Edits to a minibinder against an aminoglycoside nucleotidyltransferase

The target was an aminoglycoside nucleotidyltransferase from an Abditibacteriaceae bacterium.

Target sequence: MNTISQCVTVIRTLFDEAERRGILLWLENGWAIDARLGSITREHEDIDIAFASDKKAAYRELLATMGFNRHEVTDYGFLSRHNGLLLDSEPCFETNGEYGFENFPGGSCPIEKQGVIEGYNVRCVSWEAMYFEFLGYLDEIPREQWREKDFQSLRLIEAHLNQDQKQLLKDLHTRTIYVMDDTRC

Starting binder: MRRIRLKKLLEFFKRLLEFYKSGPADDEQLERKIRVYNRNKRSIEFFLEEENSLAKEAVDIMEEFEKLIKK

All structures and binding outcomes described here were computed, not measured.

The first mutant carried I4Y, in the binder's N-terminal loop, and ranked about level with the starting design. The edit replaced a branched aliphatic side chain with an aromatic one, but neither binder could be placed reliably on the target. The starting design remained the template, meaning the best design so far, on which each mutant was built and against which it was compared.

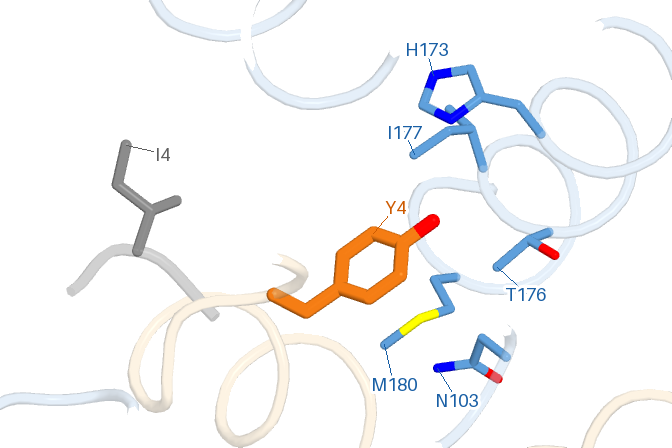
I4Y near target N103, T176 and M180, with the old binder laid onto the new pose, the old side chain in gray, the new one in orange and target residues in blue. Throughout, dashed lines are the polar contacts of just the one model drawn; the text counts only contacts that most of the models share.

R15K, in helix 1, left predicted affinity essentially unchanged. Lysine kept the positive charge while giving up arginine's broad guanidinium group. The binding mode stayed uncertain, and the edit was dropped.

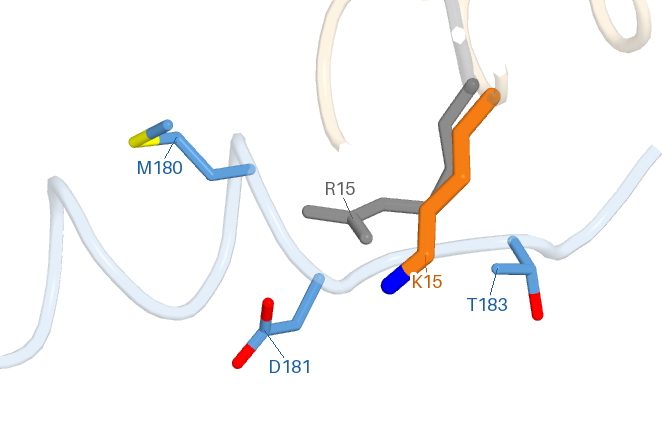
R15K with target M180, D181 and T183.

In helix 2, F46Y was predicted to be tolerated, with no real gain. It preserved the aromatic ring and added a hydroxyl. No dependable pose emerged, and the template kept F46.

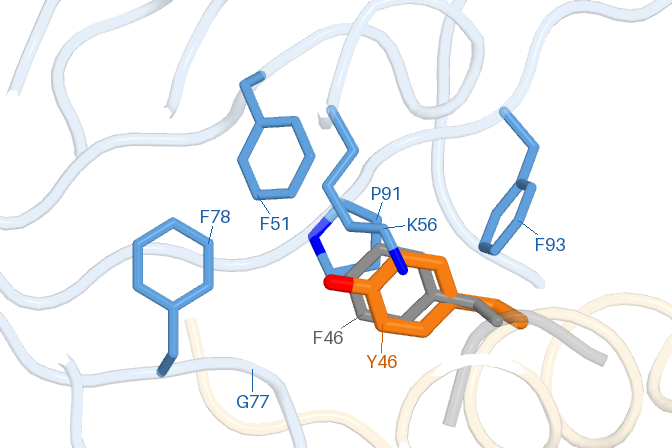
F46Y with target F51, K56, P91 and F93.

Computed binding hardly moved with S22V. This helix 1 edit exchanged a small polar side chain for a branched hydrophobic one. The interface was still unresolved, and S22 was retained.

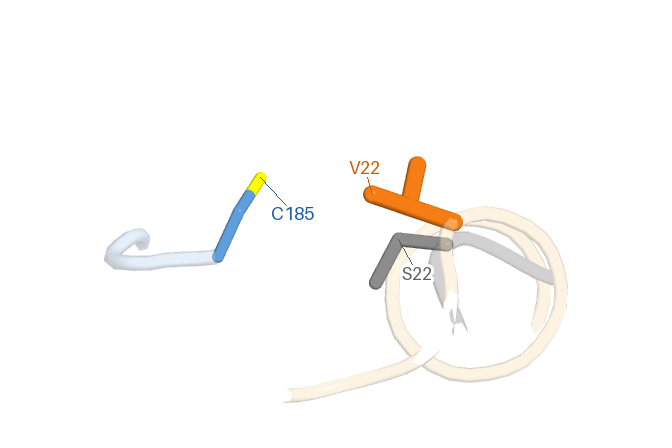
S22V with target C185.

The F46E mutant ranked worse and was discarded. A negative charge took the place of a large hydrophobic ring in helix 2. Losing nonpolar surface may have mattered, though there were no trustworthy contacts to confirm it.

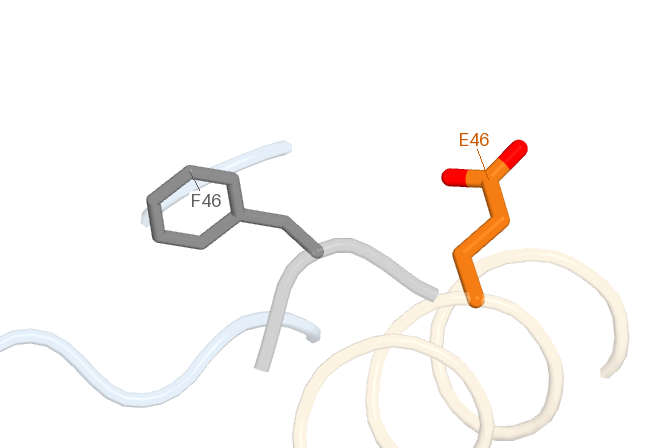
F46E with the old binder laid onto the new pose and no target residue close enough to be drawn.

With F46L, predicted binding was weaker, so F46 stayed. Leucine is hydrophobic, but smaller than phenylalanine and not flat. The pose was again uncertain, yet the results with tyrosine, glutamate and leucine together suggested that this position preferred an aromatic ring.

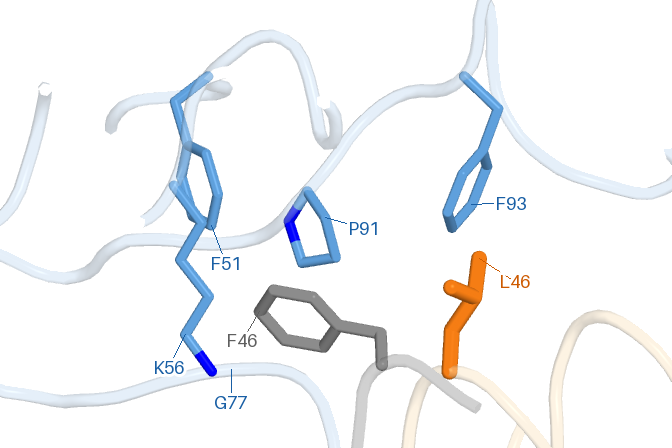
F46L with target F51, K56, P91 and F93.

R15H made little difference to the ranking and was not kept. Histidine is shorter than arginine and mostly uncharged at neutral pH. Like lysine at this helix 1 position, it left the binder's placement in doubt.

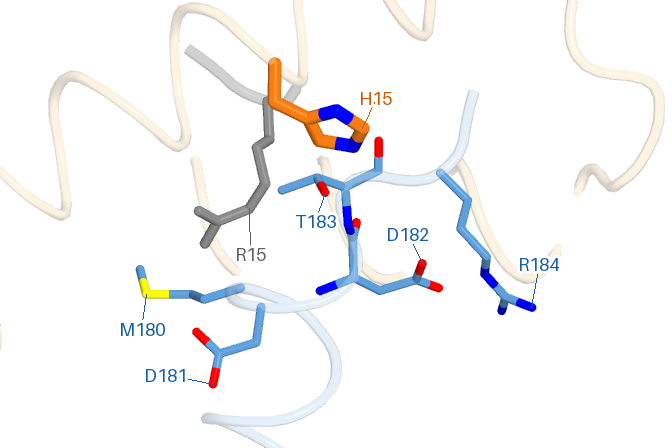
R15H with target M180, D181 and D182.

Predicted affinity was about the same for F47H, which put a smaller, more polar ring into helix 2. Without a settled pose there were no contacts to compare, and the template was unchanged.

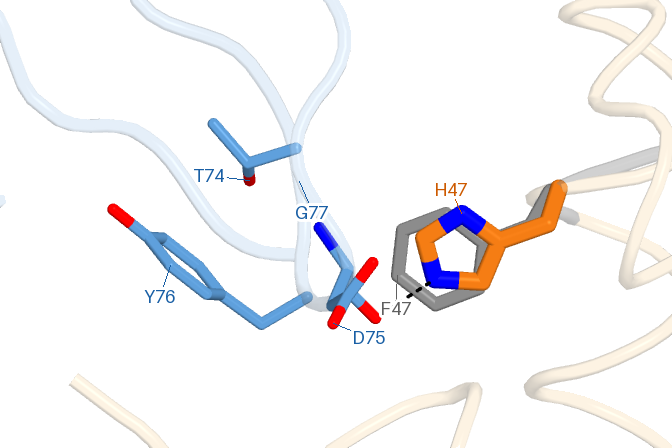
F47H with target D75, Y76 and G77.

The N-terminal loop edit R2F was predicted to be roughly neutral. It traded a positive charge for an aromatic ring, a substantial chemical change, but the binder still had no clear position on the target. R2 was retained.

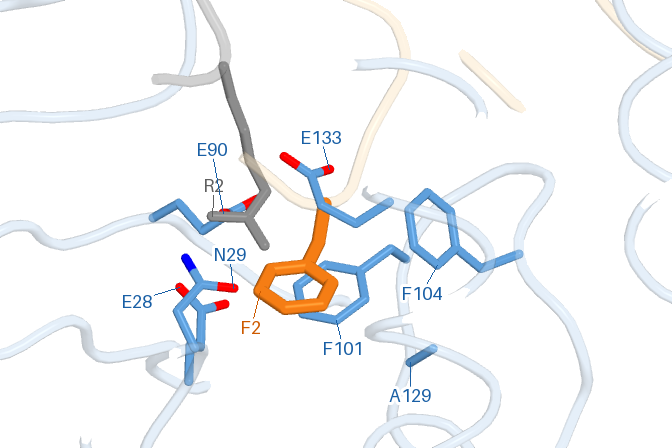
R2F near target E28, E90, F101 and E133, with the old binder laid onto the new pose.

F47Y neither raised nor lowered computed binding appreciably and was set aside. The hydroxyl added to this helix 2 ring did not resolve the pose. With the interface undefined, such flat results said little about whether a residue could matter in a well-seated binder.

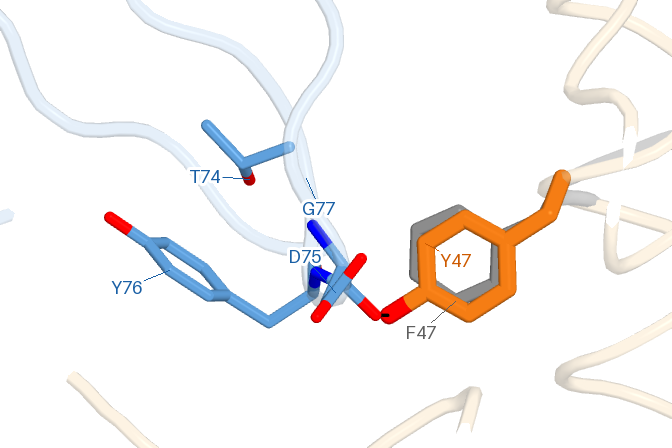
F47Y with target D75, Y76 and G77.

The mutant with E50D, in helix 2, ranked better and became the template. It was the first design with a credible pose, in which binder D50 formed salt bridges with target K56 and R60 and lay against target V73. Aspartate has glutamate's charge on a side chain one methylene shorter, so it may have met these basic residues with less flexibility to lose. That was only an inference, since E50 had no reliable contacts for comparison.

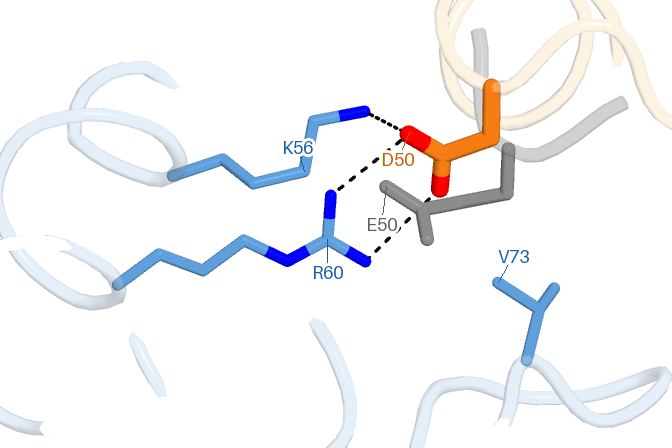
E50D with target K56, R60 and V73.

I4Y was made again on this template, and predicted affinity was higher. In the binder's loop, I4 had touched target N103 and M180, whereas Y4 rested against target T176 and M180. Its neighbors shifted too. Binder M1 gained a backbone hydrogen bond to target E90 and contact with target F101 and F104, while binder R3 lost its salt bridges to target E28 and E90. The larger ring may have seated the loop more favorably. Y4 was carried forward, showing that an edit with no effect in one background could help in another.

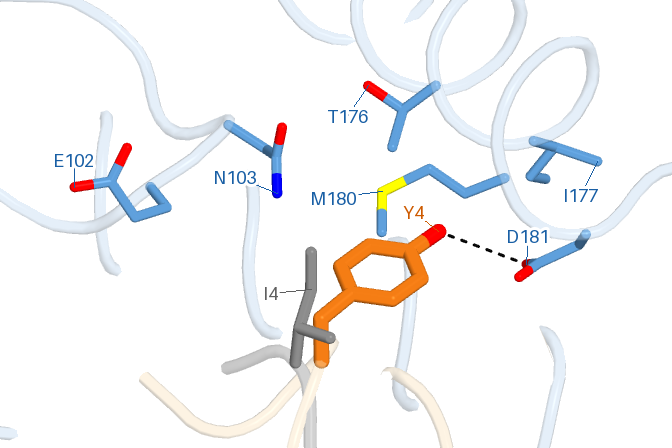
I4Y with target N103, T176 and M180.

Computed binding went up with S43R, in helix 2, and the edit joined the template. Serine had only grazed target F93 and E102. Arginine lay against both and formed a salt bridge with E102, probably because it combined a long aliphatic stem with a positive tip. Elsewhere, the backbone of binder R3 gained a hydrogen bond to target E133, binder Y4 reached target F104, and binder R32 met target V179.

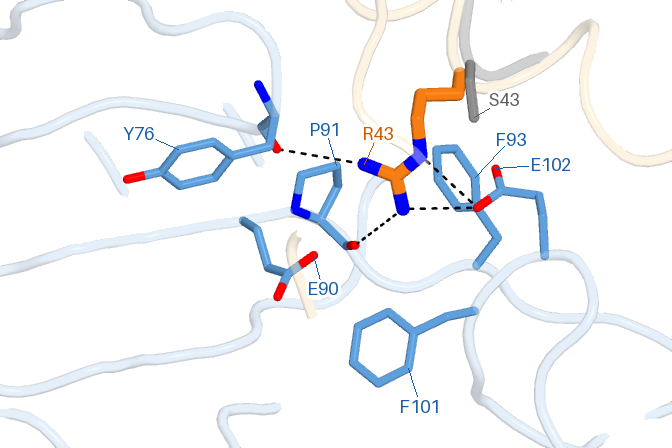
S43R with target F93 and E102.

M1K, at the tip of the N-terminal loop, was predicted to be damaging and was rejected. Methionine had nestled among target F101, F104, V125, A129, M130 and E133, with its backbone hydrogen-bonded to target E90. Lysine gave all of this up for a salt bridge with target D88, and binder R3 lost its hydrogen bonds to target F132 and E133. A charged side chain apparently did not suit this largely hydrophobic pocket, and the new ion pair did not make up for leaving it.

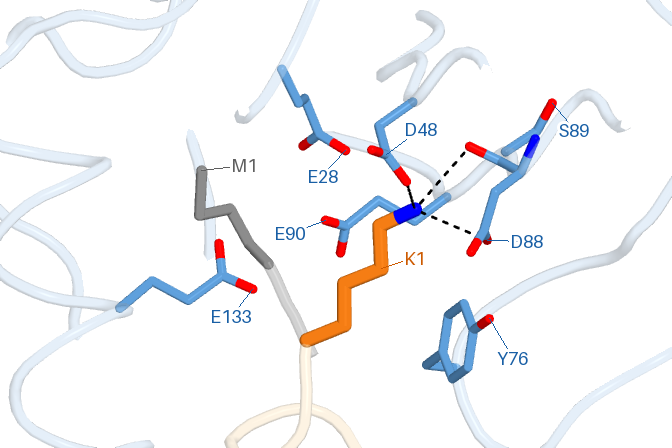
M1K with target D88, E90 and E133.

Predicted binding was far weaker with R42N, in helix 2, so the template kept its arginine. R42 had leaned on target F93 while hydrogen-bonding to target T95 and the backbone of target E94. Asparagine held only the F93 contact, presumably being too short to reach the polar partners. Binder R32 also lost touch with target V179, and a new hydrogen bond from the backbone of binder L6 to target D75 did not offset the losses.

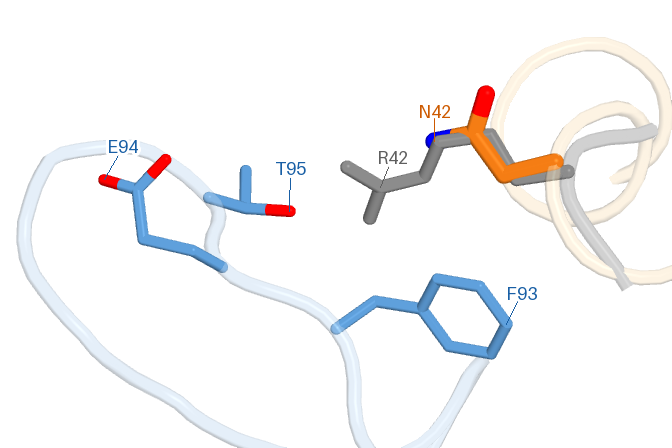
R42N with target F93, E94 and T95.

The F46N mutant ranked far worse and was not taken further. The ring in helix 2 had sat against target F51, S53, K56, P91 and F93. Asparagine still touched P91 and F93, kept the backbone hydrogen bond to K56 and added one from its side chain, but no longer reached F51 or S53. Binder E49 lost its salt bridge to target K56, and binder R15 and R32 lost packing with target D181 and V179, respectively, although binder R43 gained a salt bridge to target E90. The site seemed to need a broad aromatic face, consistent with tyrosine being tolerated earlier while leucine and glutamate were not.

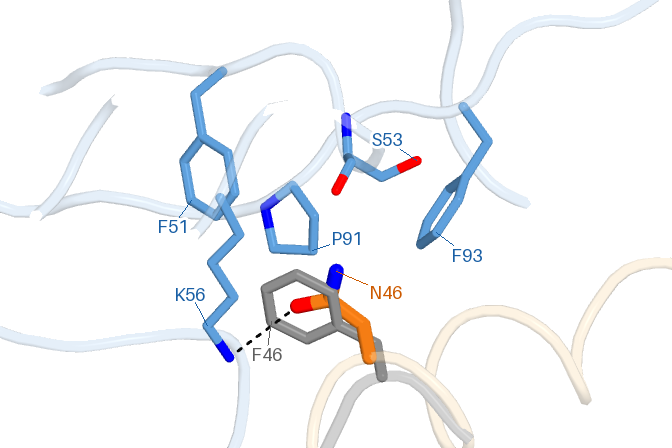
F46N with target F51, S53, K56, P91 and F93.

Y4F, in the N-terminal loop, was predicted to be advantageous and was adopted. Phenylalanine touched the same target residues as the template's tyrosine: N103, F104, F132, T176 and M180. Binder R39 gained contact with target E102 and binder R42 formed a salt bridge to it, while the backbone of binder F46 lost its hydrogen bond to target K56. The ring's own contacts did not explain the gain. Possibly these mostly nonpolar surroundings favored a ring without a hydroxyl to desolvate.

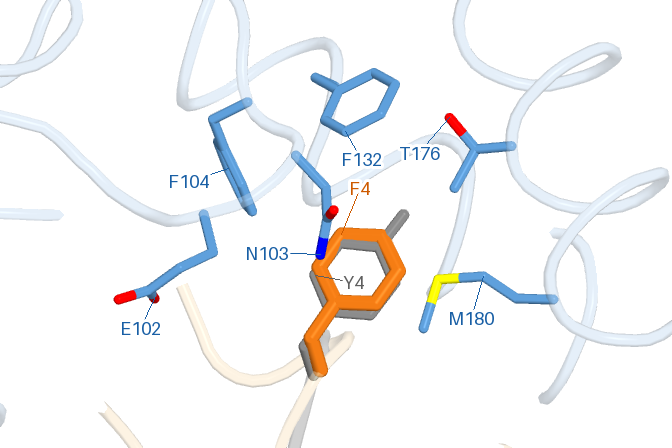
Y4F with target N103, F104, F132, T176 and M180.

This last mutant was the best design overall. It carried E50D, S43R and I4F, the last reached by way of tyrosine. It ranked far better than the starting design, and its interface was predicted with confidence.

Final binder: MRRFRLKKLLEFFKRLLEFYKSGPADDEQLERKIRVYNRNKRRIEFFLEDENSLAKEAVDIMEEFEKLIKK

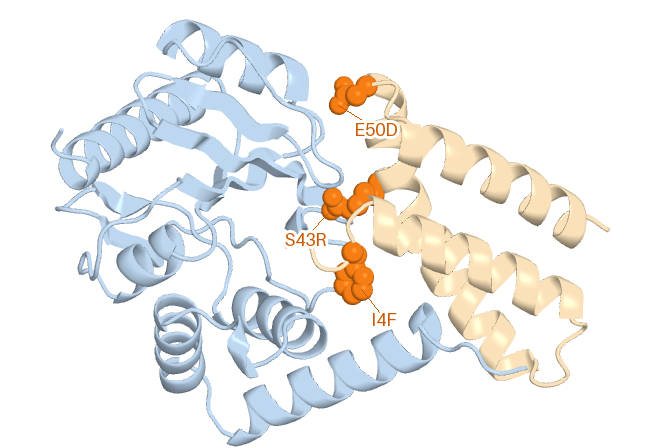
The whole final complex, with the target in pale blue, the binder in pale orange and the side chains that differ from the start as orange spheres.

The predictions favored a binder that gripped this target with both its N-terminal loop and helix 2. In the loop, they favored methionine at position 1, for the hydrophobic pocket around target F101, F104, V125 and M130, and an aromatic ring at position 4, preferably phenylalanine, against target F104, F132 and M180. Basic residues nearby complemented the target's acidic surface in the final model: binder R2 paired with target D48, D88 and E90, binder R5 with target D75 and E140, and binder K8 with target E140. No edit established how much those pairs contributed.

Along helix 2, the predictions favored arginine at 42 and 43, lying against target F93 and pairing with target E102, with R42 also reaching target E94 and T95. They favored an aromatic ring at 46, against target F51, P91 and F93, and aspartate at 50, whose salt bridge to target K56 persisted in the final model. Binder R15 and F47 also touched the target, at D181 and around Y76 respectively, but had been varied only while the pose was uncertain.

The changes to avoid, by these predictions, were lysine at position 1, a short side chain such as asparagine at 42, and loss of the aromatic ring at 46. At positions 1 and 46, a new salt bridge or hydrogen bond did not compensate for lost hydrophobic packing.